Engineer: The target is a PRC-barrel domain-containing protein: MIQMPPSGFGREILNRPILDGAGDTLGYLSDFIFDPRSGKVVSLLVLISEELDPALLPWPVKKGLLEVPVEEVAEISNAIRLHQ
The starting antibody Fv is: VH: DVQLVESGGGLVQPGGSRKLSCAASGFTFSKYDMHWVRQAPEMGLEWVAYINHDSDVIYYGDTVKGRFTISRDNPKNTLFLQMTSLRSEDTAMYYCARALGEGSRIQRGMDYWGQGTSVTVSS VL: NIMLTQSPSSLAVSAGERVTMSCKSTQSLYYPYMGKYRLAWYQQKPGQSPKLLIYWASTRDSGVPDRFTGSGSGTDFTLTINSVQPEDLAVYYCHQNFMPSTFGGGTKLEIK

Computed backbone of the complex, before any changes:
Amino acid sequence: MIQMPPSGFGREILNRPILDGAGDTLGYLSDFIFDPRSGKVVSLLVLISEELDPALLPWPVKKGLLEVPVEEVAEISNAIRLHQ
Amino acid sequence: DVQLVESGGGLVQPGGSRKLSCAASGFTFSKYDMHWVRQAPEMGLEWVAYINHDSDVIYYGDTVKGRFTISRDNPKNTLFLQMTSLRSEDTAMYYCARALGEGSRIQRGMDYWGQGTSVTVSS
Amino acid sequence: NIMLTQSPSSLAVSAGERVTMSCKSTQSLYYPYMGKYRLAWYQQKPGQSPKLLIYWASTRDSGVPDRFTGSGSGTDFTLTINSVQPEDLAVYYCHQNFMPSTFGGGTKLEIK
């Protein structure tokens, strides 16, 4: 259970590295997608490394932004670690 | 052009501490991930630690986890390895090595290595 | 943790001969997001620091002579030197770079 700082969290989490299941950096957090009805985050929008092949990624890529479902997040710290 | 120079080795008693440094030049240090690798006398290579360019992703080998701390000072182009609770098994040549690929996040290999600094843990 | 087993532990050949050495891992080294195997080969000449030869199983690093060829897939990988030169006397290490990364035990190459 992580203690949350009082403010500024949204902007501070942007640009954190997104790590895949192998521990490699897929890219960096660029933005979020919300469900406006619930107010919950649905997906992370990740600016991916140029070295990755978009055809081989398990989630949609549009102009370098990988849409990762929030359910794929395993841990958030200085980095955002995915299950896979 | 590219240079990595380790320092800070020497003789240390068991249970002691030592901080190694690696001075980098000839490349944009802050854009490269870095490693420490060691080699005991007449033995093979053992990977020790990894730190990414911003210090927000760090991994350790199982034999050193909890005792060693990798860090970097990007403005000073320097990589560090803080070693504590040293054991005879930590006796080795310690190399710093640069991960191949400026700005790359996908592991390829370690393309430049320093000449190493020797640490001997002996009573 | 992923373990690498290299064979043979040592060998001696005459200059000009073909040399093949093996690296086997305890699990697949395939990285699906790149379609590459996370295996590298290093050369360490006596008294020197290691030098990168091959990464992603088969890609030669810049400046590495064509006689060095990496191949293999899954868990089985091979380094081949097609015409061994006297300066190739070294210990050769394979390395997997999923984290935590590991080295094989090395193959010592001697020239008769």
How does it sit?

Analyst: Every structure and outcome here is computed, with nothing measured. Binder residues carry VH or VL, numbered sequentially along each chain; the rest are the target's. CDR-H2 lies over P17, L19 and G23, while CDR-H3 meets Y28 and E51. CDR-L1 spans D20, D24 and a hydrophobic patch including L26, L57 and P58.

Engineer: Does VH R105K cost us any binding?

Analyst: No, predicted binding holds. Lysine still rests against Y28 but gives up arginine's T25 contact and hydrogen bonds to Y28 and E51, which suggests those are dispensable. The parent sequence stays.

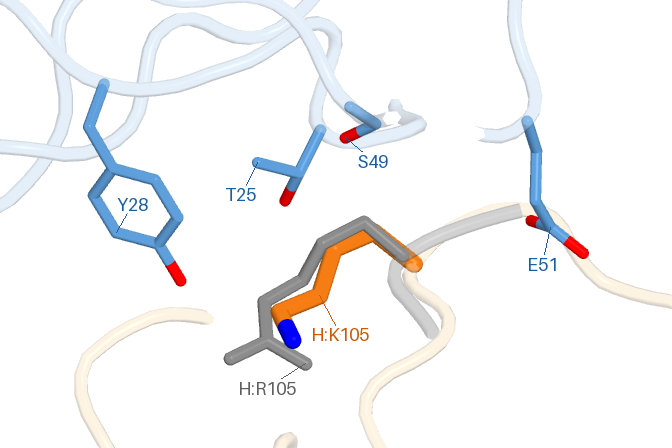
VH R105K near T25, Y28 and E51, with the old side chain gray, the new orange and target residues blue. Here and below, any dashes link polar atoms that lie close in one sampled model; a bond that most other predictions lack is treated as absent in the text.

Engineer: Would VH R105I bind any differently?

Analyst: Essentially no differently in the prediction, so it isn't kept. Isoleucine lies against T25, L26, Y28 and S49 without arginine's hydrogen bonds, and neighbouring VH S104 and VH I106 lose E51. Nonpolar contact may compensate; a charge seems optional here.

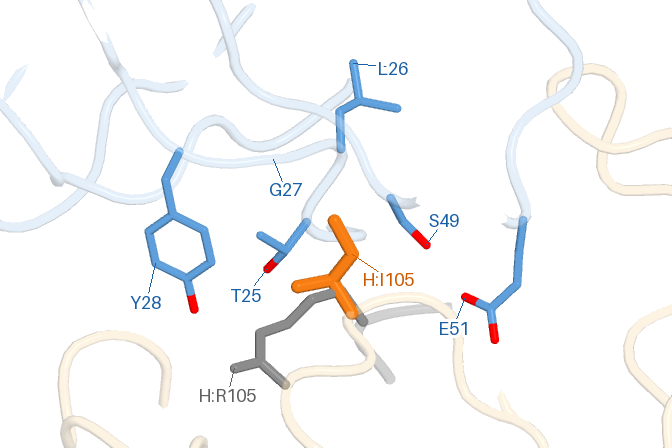
VH R105I beside T25, L26, Y28 and S49.

Engineer: How would binding shift with VH S104H/Q107L plus VL Y31N?

Analyst: It is predicted to weaken sharply, with no reliable pose. In the parent sequence, VH S104 hydrogen-bonds to E51, VH Q107 grazes D24, and VL Y31 hydrogen-bonds to D20 and covers A22. Losing those polar links could matter, but the mutations can't be separated.

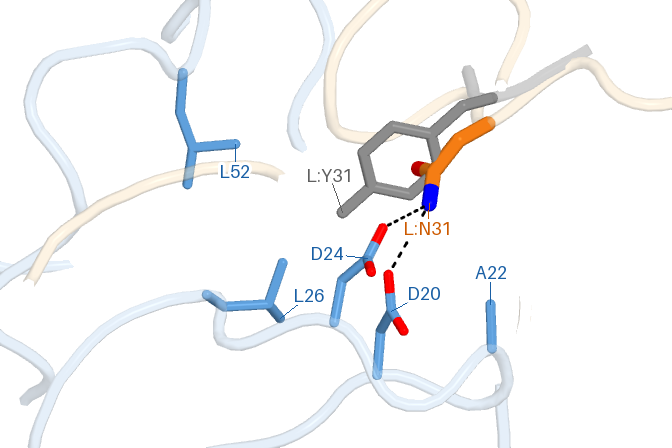
VL Y31N near D20, A22 and D24.

Engineer: Is the variant with VH Q107N/R108N and VL G35Y a stronger binder?

Analyst: No, it is modelled as weaker. VH N107 still only skims D24, and VL Y35 gains contact with L56, but neutral VH N108 gives up the E51 salt bridge. That loss is a plausible cause, though not isolated.

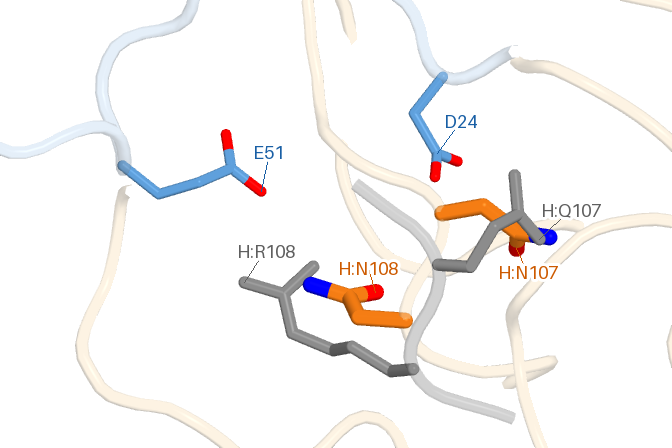
VH Q107N/R108N with D24 and E51.

Engineer: Which direction does binding move with VH D56Q?

Analyst: Upward, by prediction, and this becomes the parent sequence. Both residues lean on P17, and VH R105 loses its backbone hydrogen bond to E51, so the contacts don't explain the gain. Removing a negative charge may suit this acidic target.

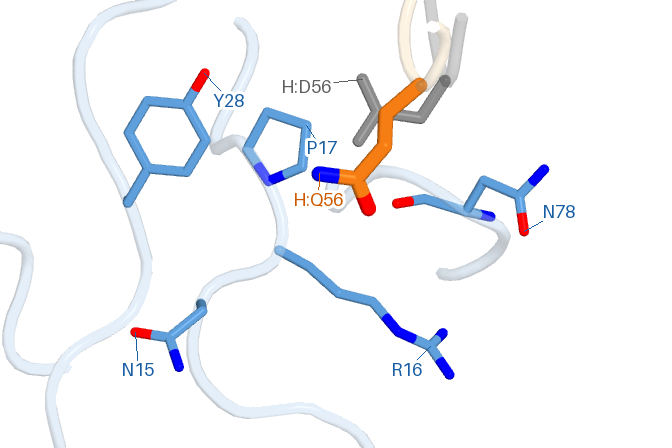
VH D56Q near N15, P17 and N78.

Engineer: True or false: VH R108K with VL P32Y/G35I binds less tightly than the parent sequence.

Analyst: True, far less tightly in the prediction, which finds no convincing placement. VH R108 had bridged to E51, while VL P32 and VL G35 hardly reached L56. Replacing proline and glycine with bulky residues might reshape CDR-L1, but no single mutation can be blamed.

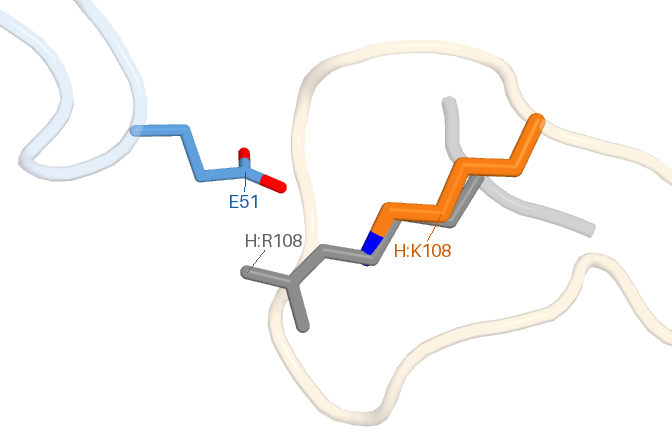
VH R108K beside E51.

Engineer: Does VL Y31L cost us anything?

Analyst: Yes, predicted binding falls steeply and the pose becomes uncertain. Tyrosine sat against D20 and hydrogen-bonded to it; leucine has neither ring nor hydroxyl. Losing this tyrosine could also explain the earlier variant containing VL Y31N.

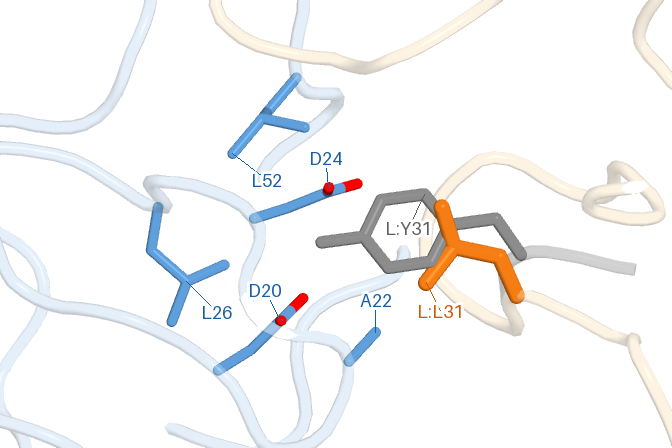
VL Y31L near D20, A22 and L26.

Engineer: Would VH R105K with VL G35K/M99I bind any differently?

Analyst: Yes, more strongly as modelled, and all three carry forward. VH R105, salt-bridged to E51 in the parent sequence, becomes a lysine that touches T25 and Y28 and bonds to E51 through its backbone. VL K35 reaches L56, which glycine scarcely did, while VL I99 stays peripheral near A22. VH R105K alone was neutral earlier, so the VL mutations may contribute, but credit belongs to the set.

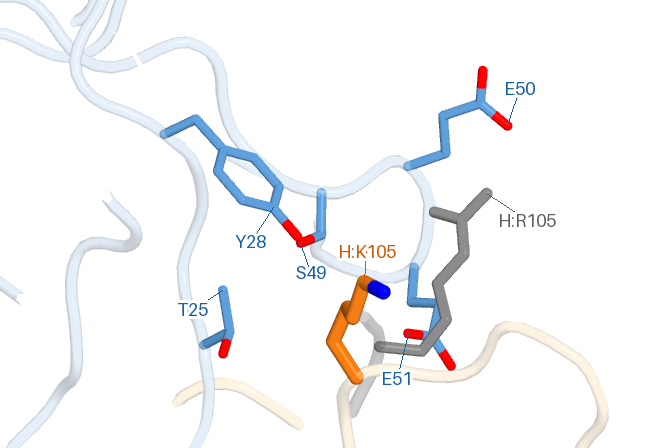
VH R105K near T25, Y28 and E51.

Engineer: How would binding shift with VH V57Y?

Analyst: It would likely weaken greatly; no dependable complex emerges. Valine fits against P17 and L19, and a large aromatic ring probably crowds that hydrophobic spot.

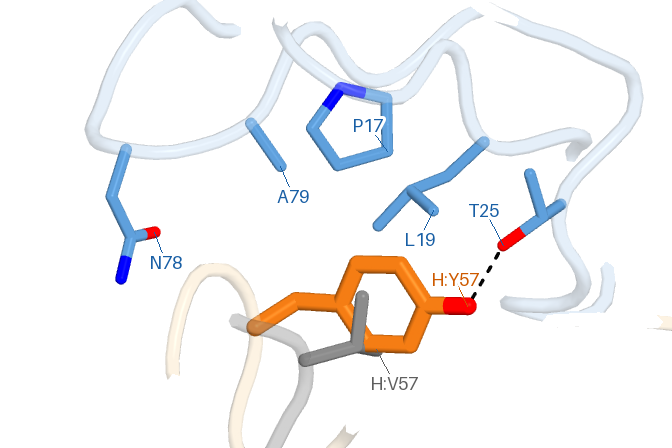
VH V57Y beside P17 and L19.

Engineer: Is VH S104Y/R108K with VL I99K a stronger binder?

Analyst: No, it is predicted to be weaker. VH Y104 trades serine's E51 hydrogen bond for contact with G27, Y28 and L47 to S49, including bonds to their backbone at L47 and I48. VH K108 keeps the E51 salt bridge, and VL K99 adds one to D24. However, VH K105 and VH I106 lose their E51 contacts, so the gains may come at the expense of CDR-H3's fit.

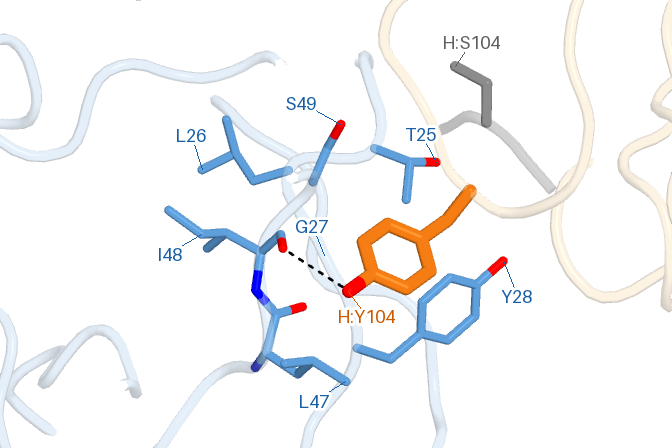
VH S104Y near Y28, L47, I48 and S49, with the old binder laid onto the new pose.

Engineer: Which direction does binding move with VH Q56L and VL F98L/I99R?

Analyst: Downward, in the prediction. VH L56 keeps P17 and adds N78, VL L98 largely loses phenylalanine's contact with A22, and VL R99 bridges to D24. VH S104 and VH K105 lose hydrogen bonds to E51. Again an added D24 salt bridge accompanies a loosened CDR-H3, though the cause isn't isolated.

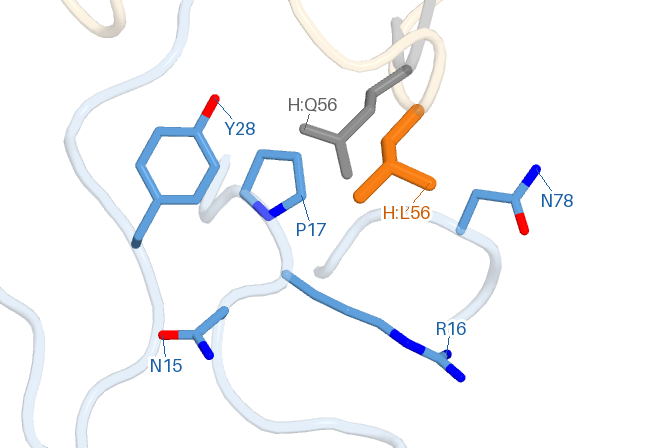
VH Q56L near P17 and N78.

Engineer: True or false: VH Y59R/I106N with VL Y33L binds less tightly.

Analyst: True, predicted binding is far weaker, without a trustworthy pose. VH Y59 had hydrogen-bonded to R81 and the G23 backbone, VH I106 lay against D24, E51 and L52, and VL Y33 covered the hydrophobic patch. Any of these replacements could be responsible.

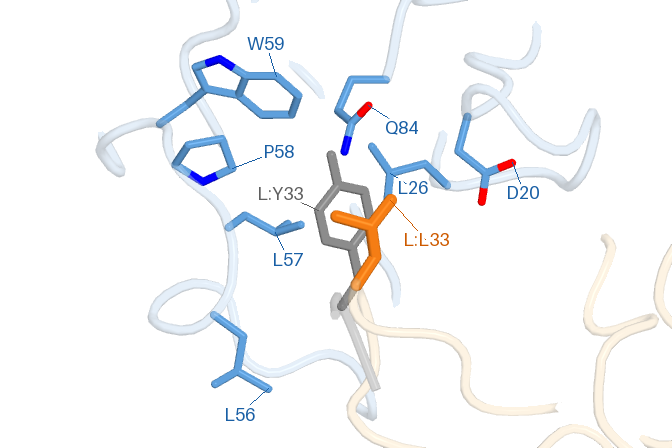
VL Y33L near L26, L57, P58 and Q84.

Engineer: Does VL Y33F cost us any binding?

Analyst: Yes, the prediction shows a loss. Phenylalanine keeps the ring's contacts with D20, L26, L57, P58 and Q84, but cannot make the hydrogen bond to Q84's backbone. The hydroxyl therefore seems useful, although VH Y59 also lets go of R81.

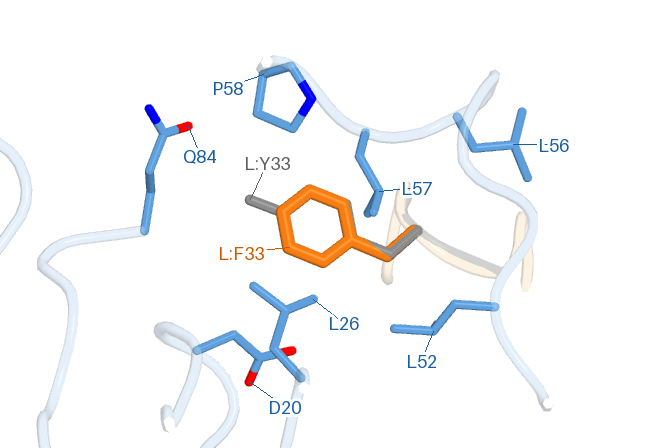
VL Y33F among D20, L26, L57, P58 and Q84.

Engineer: Would VH I106W bind any differently?

Analyst: Yes, more weakly as computed. Isoleucine nestled against D24, E51 and L52, whereas tryptophan only brushes G23 and D24. VH S104 and VH K105 also lose hydrogen bonds to E51, suggesting the ring is too large and displaces the loop.

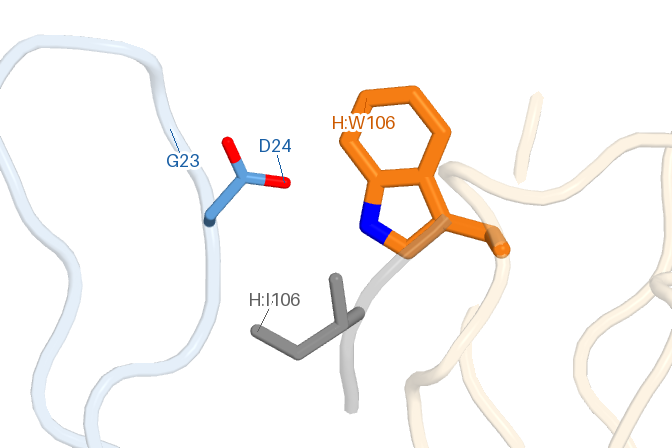
VH I106W near G23 and D24, with the old binder laid onto the new pose.

Engineer: How would binding shift with VL Y33W/R38Q/I99A?

Analyst: It is expected to weaken severely, and no credible pose forms. Tryptophan lacks the hydroxyl of VL Y33 and may crowd the patch, glutamine cannot keep the salt bridge from VL R38 to D24, and alanine trims the lightly engaged VL I99. Their individual effects are unresolved.

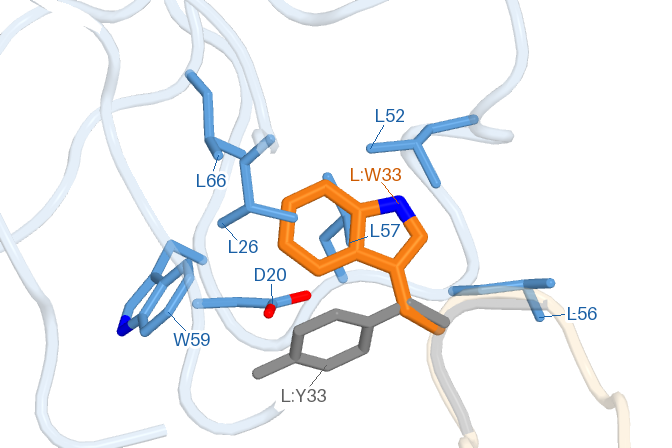
VL Y33W near L26, L57 and W59, with the variant laid onto the earlier design's pose.

Engineer: Is the VL R38K variant a stronger binder?

Analyst: Yes, much stronger by prediction, and it becomes the parent sequence. Lysine keeps the D24 salt bridge and adds contact with A22. VH Y59 loses R81, but VH K105 gains a backbone hydrogen bond with T25, VH I106 gains one to E51, and VH Q107 settles against D24. The slimmer cation may let CDR-H3 seat more closely.

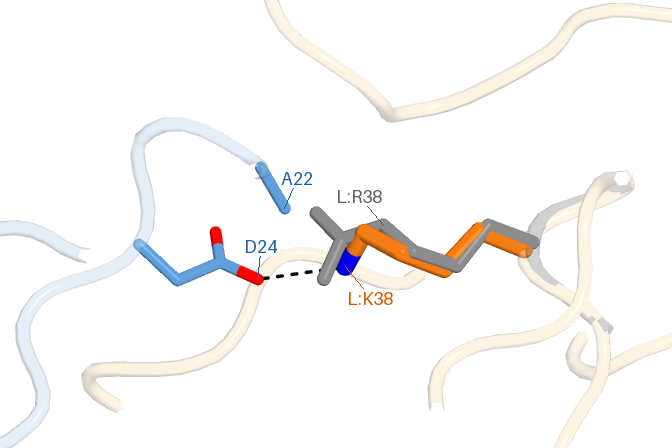
VL R38K beside A22 and D24.

Engineer: Which design is best overall?

Analyst: That one, with VH D56Q/R105K and VL G35K/R38K/M99I. It has a confidently modelled interface and is predicted to bind far better than the start: VH: DVQLVESGGGLVQPGGSRKLSCAASGFTFSKYDMHWVRQAPEMGLEWVAYINHDSQVIYYGDTVKGRFTISRDNPKNTLFLQMTSLRSEDTAMYYCARALGEGSKIQRGMDYWGQGTSVTVSS VL: NIMLTQSPSSLAVSAGERVTMSCKSTQSLYYPYMKKYKLAWYQQKPGQSPKLLIYWASTRDSGVPDRFTGSGSGTDFTLTINSVQPEDLAVYYCHQNFIPSTFGGGTKLEIK

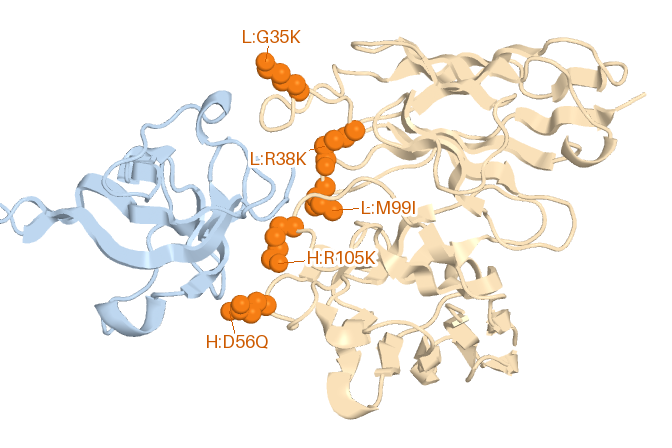
The final complex, with the target pale blue, the binder pale orange and side chains that differ from the start as orange spheres.

Engineer: What does this target want from a binder?

Analyst: The predictions favor partners for its acidic residues: lysine at VL 38 for D24, a cation at VH 108 and serine at VH 104 for E51, and tyrosine at VL 31 for D20. They also favor tyrosine at VL 33, offering a ring to the hydrophobic patch and a hydroxyl to Q84.

Compact hydrophobic side chains suit VH 57, against P17 and L19, and VH 106, against L52. Glutamine is preferred over aspartate at VH 56, while VH 105 tolerates several side chains beside Y28. Support for VH 104, VH 108, VL K35 and VL I99 comes only from combined mutations.

The predictions argue against large aromatics at VH 57 or VH 106, replacing the tyrosines at VL 31 or VL 33, and adding contacts that cost CDR-H3 its hold on E51.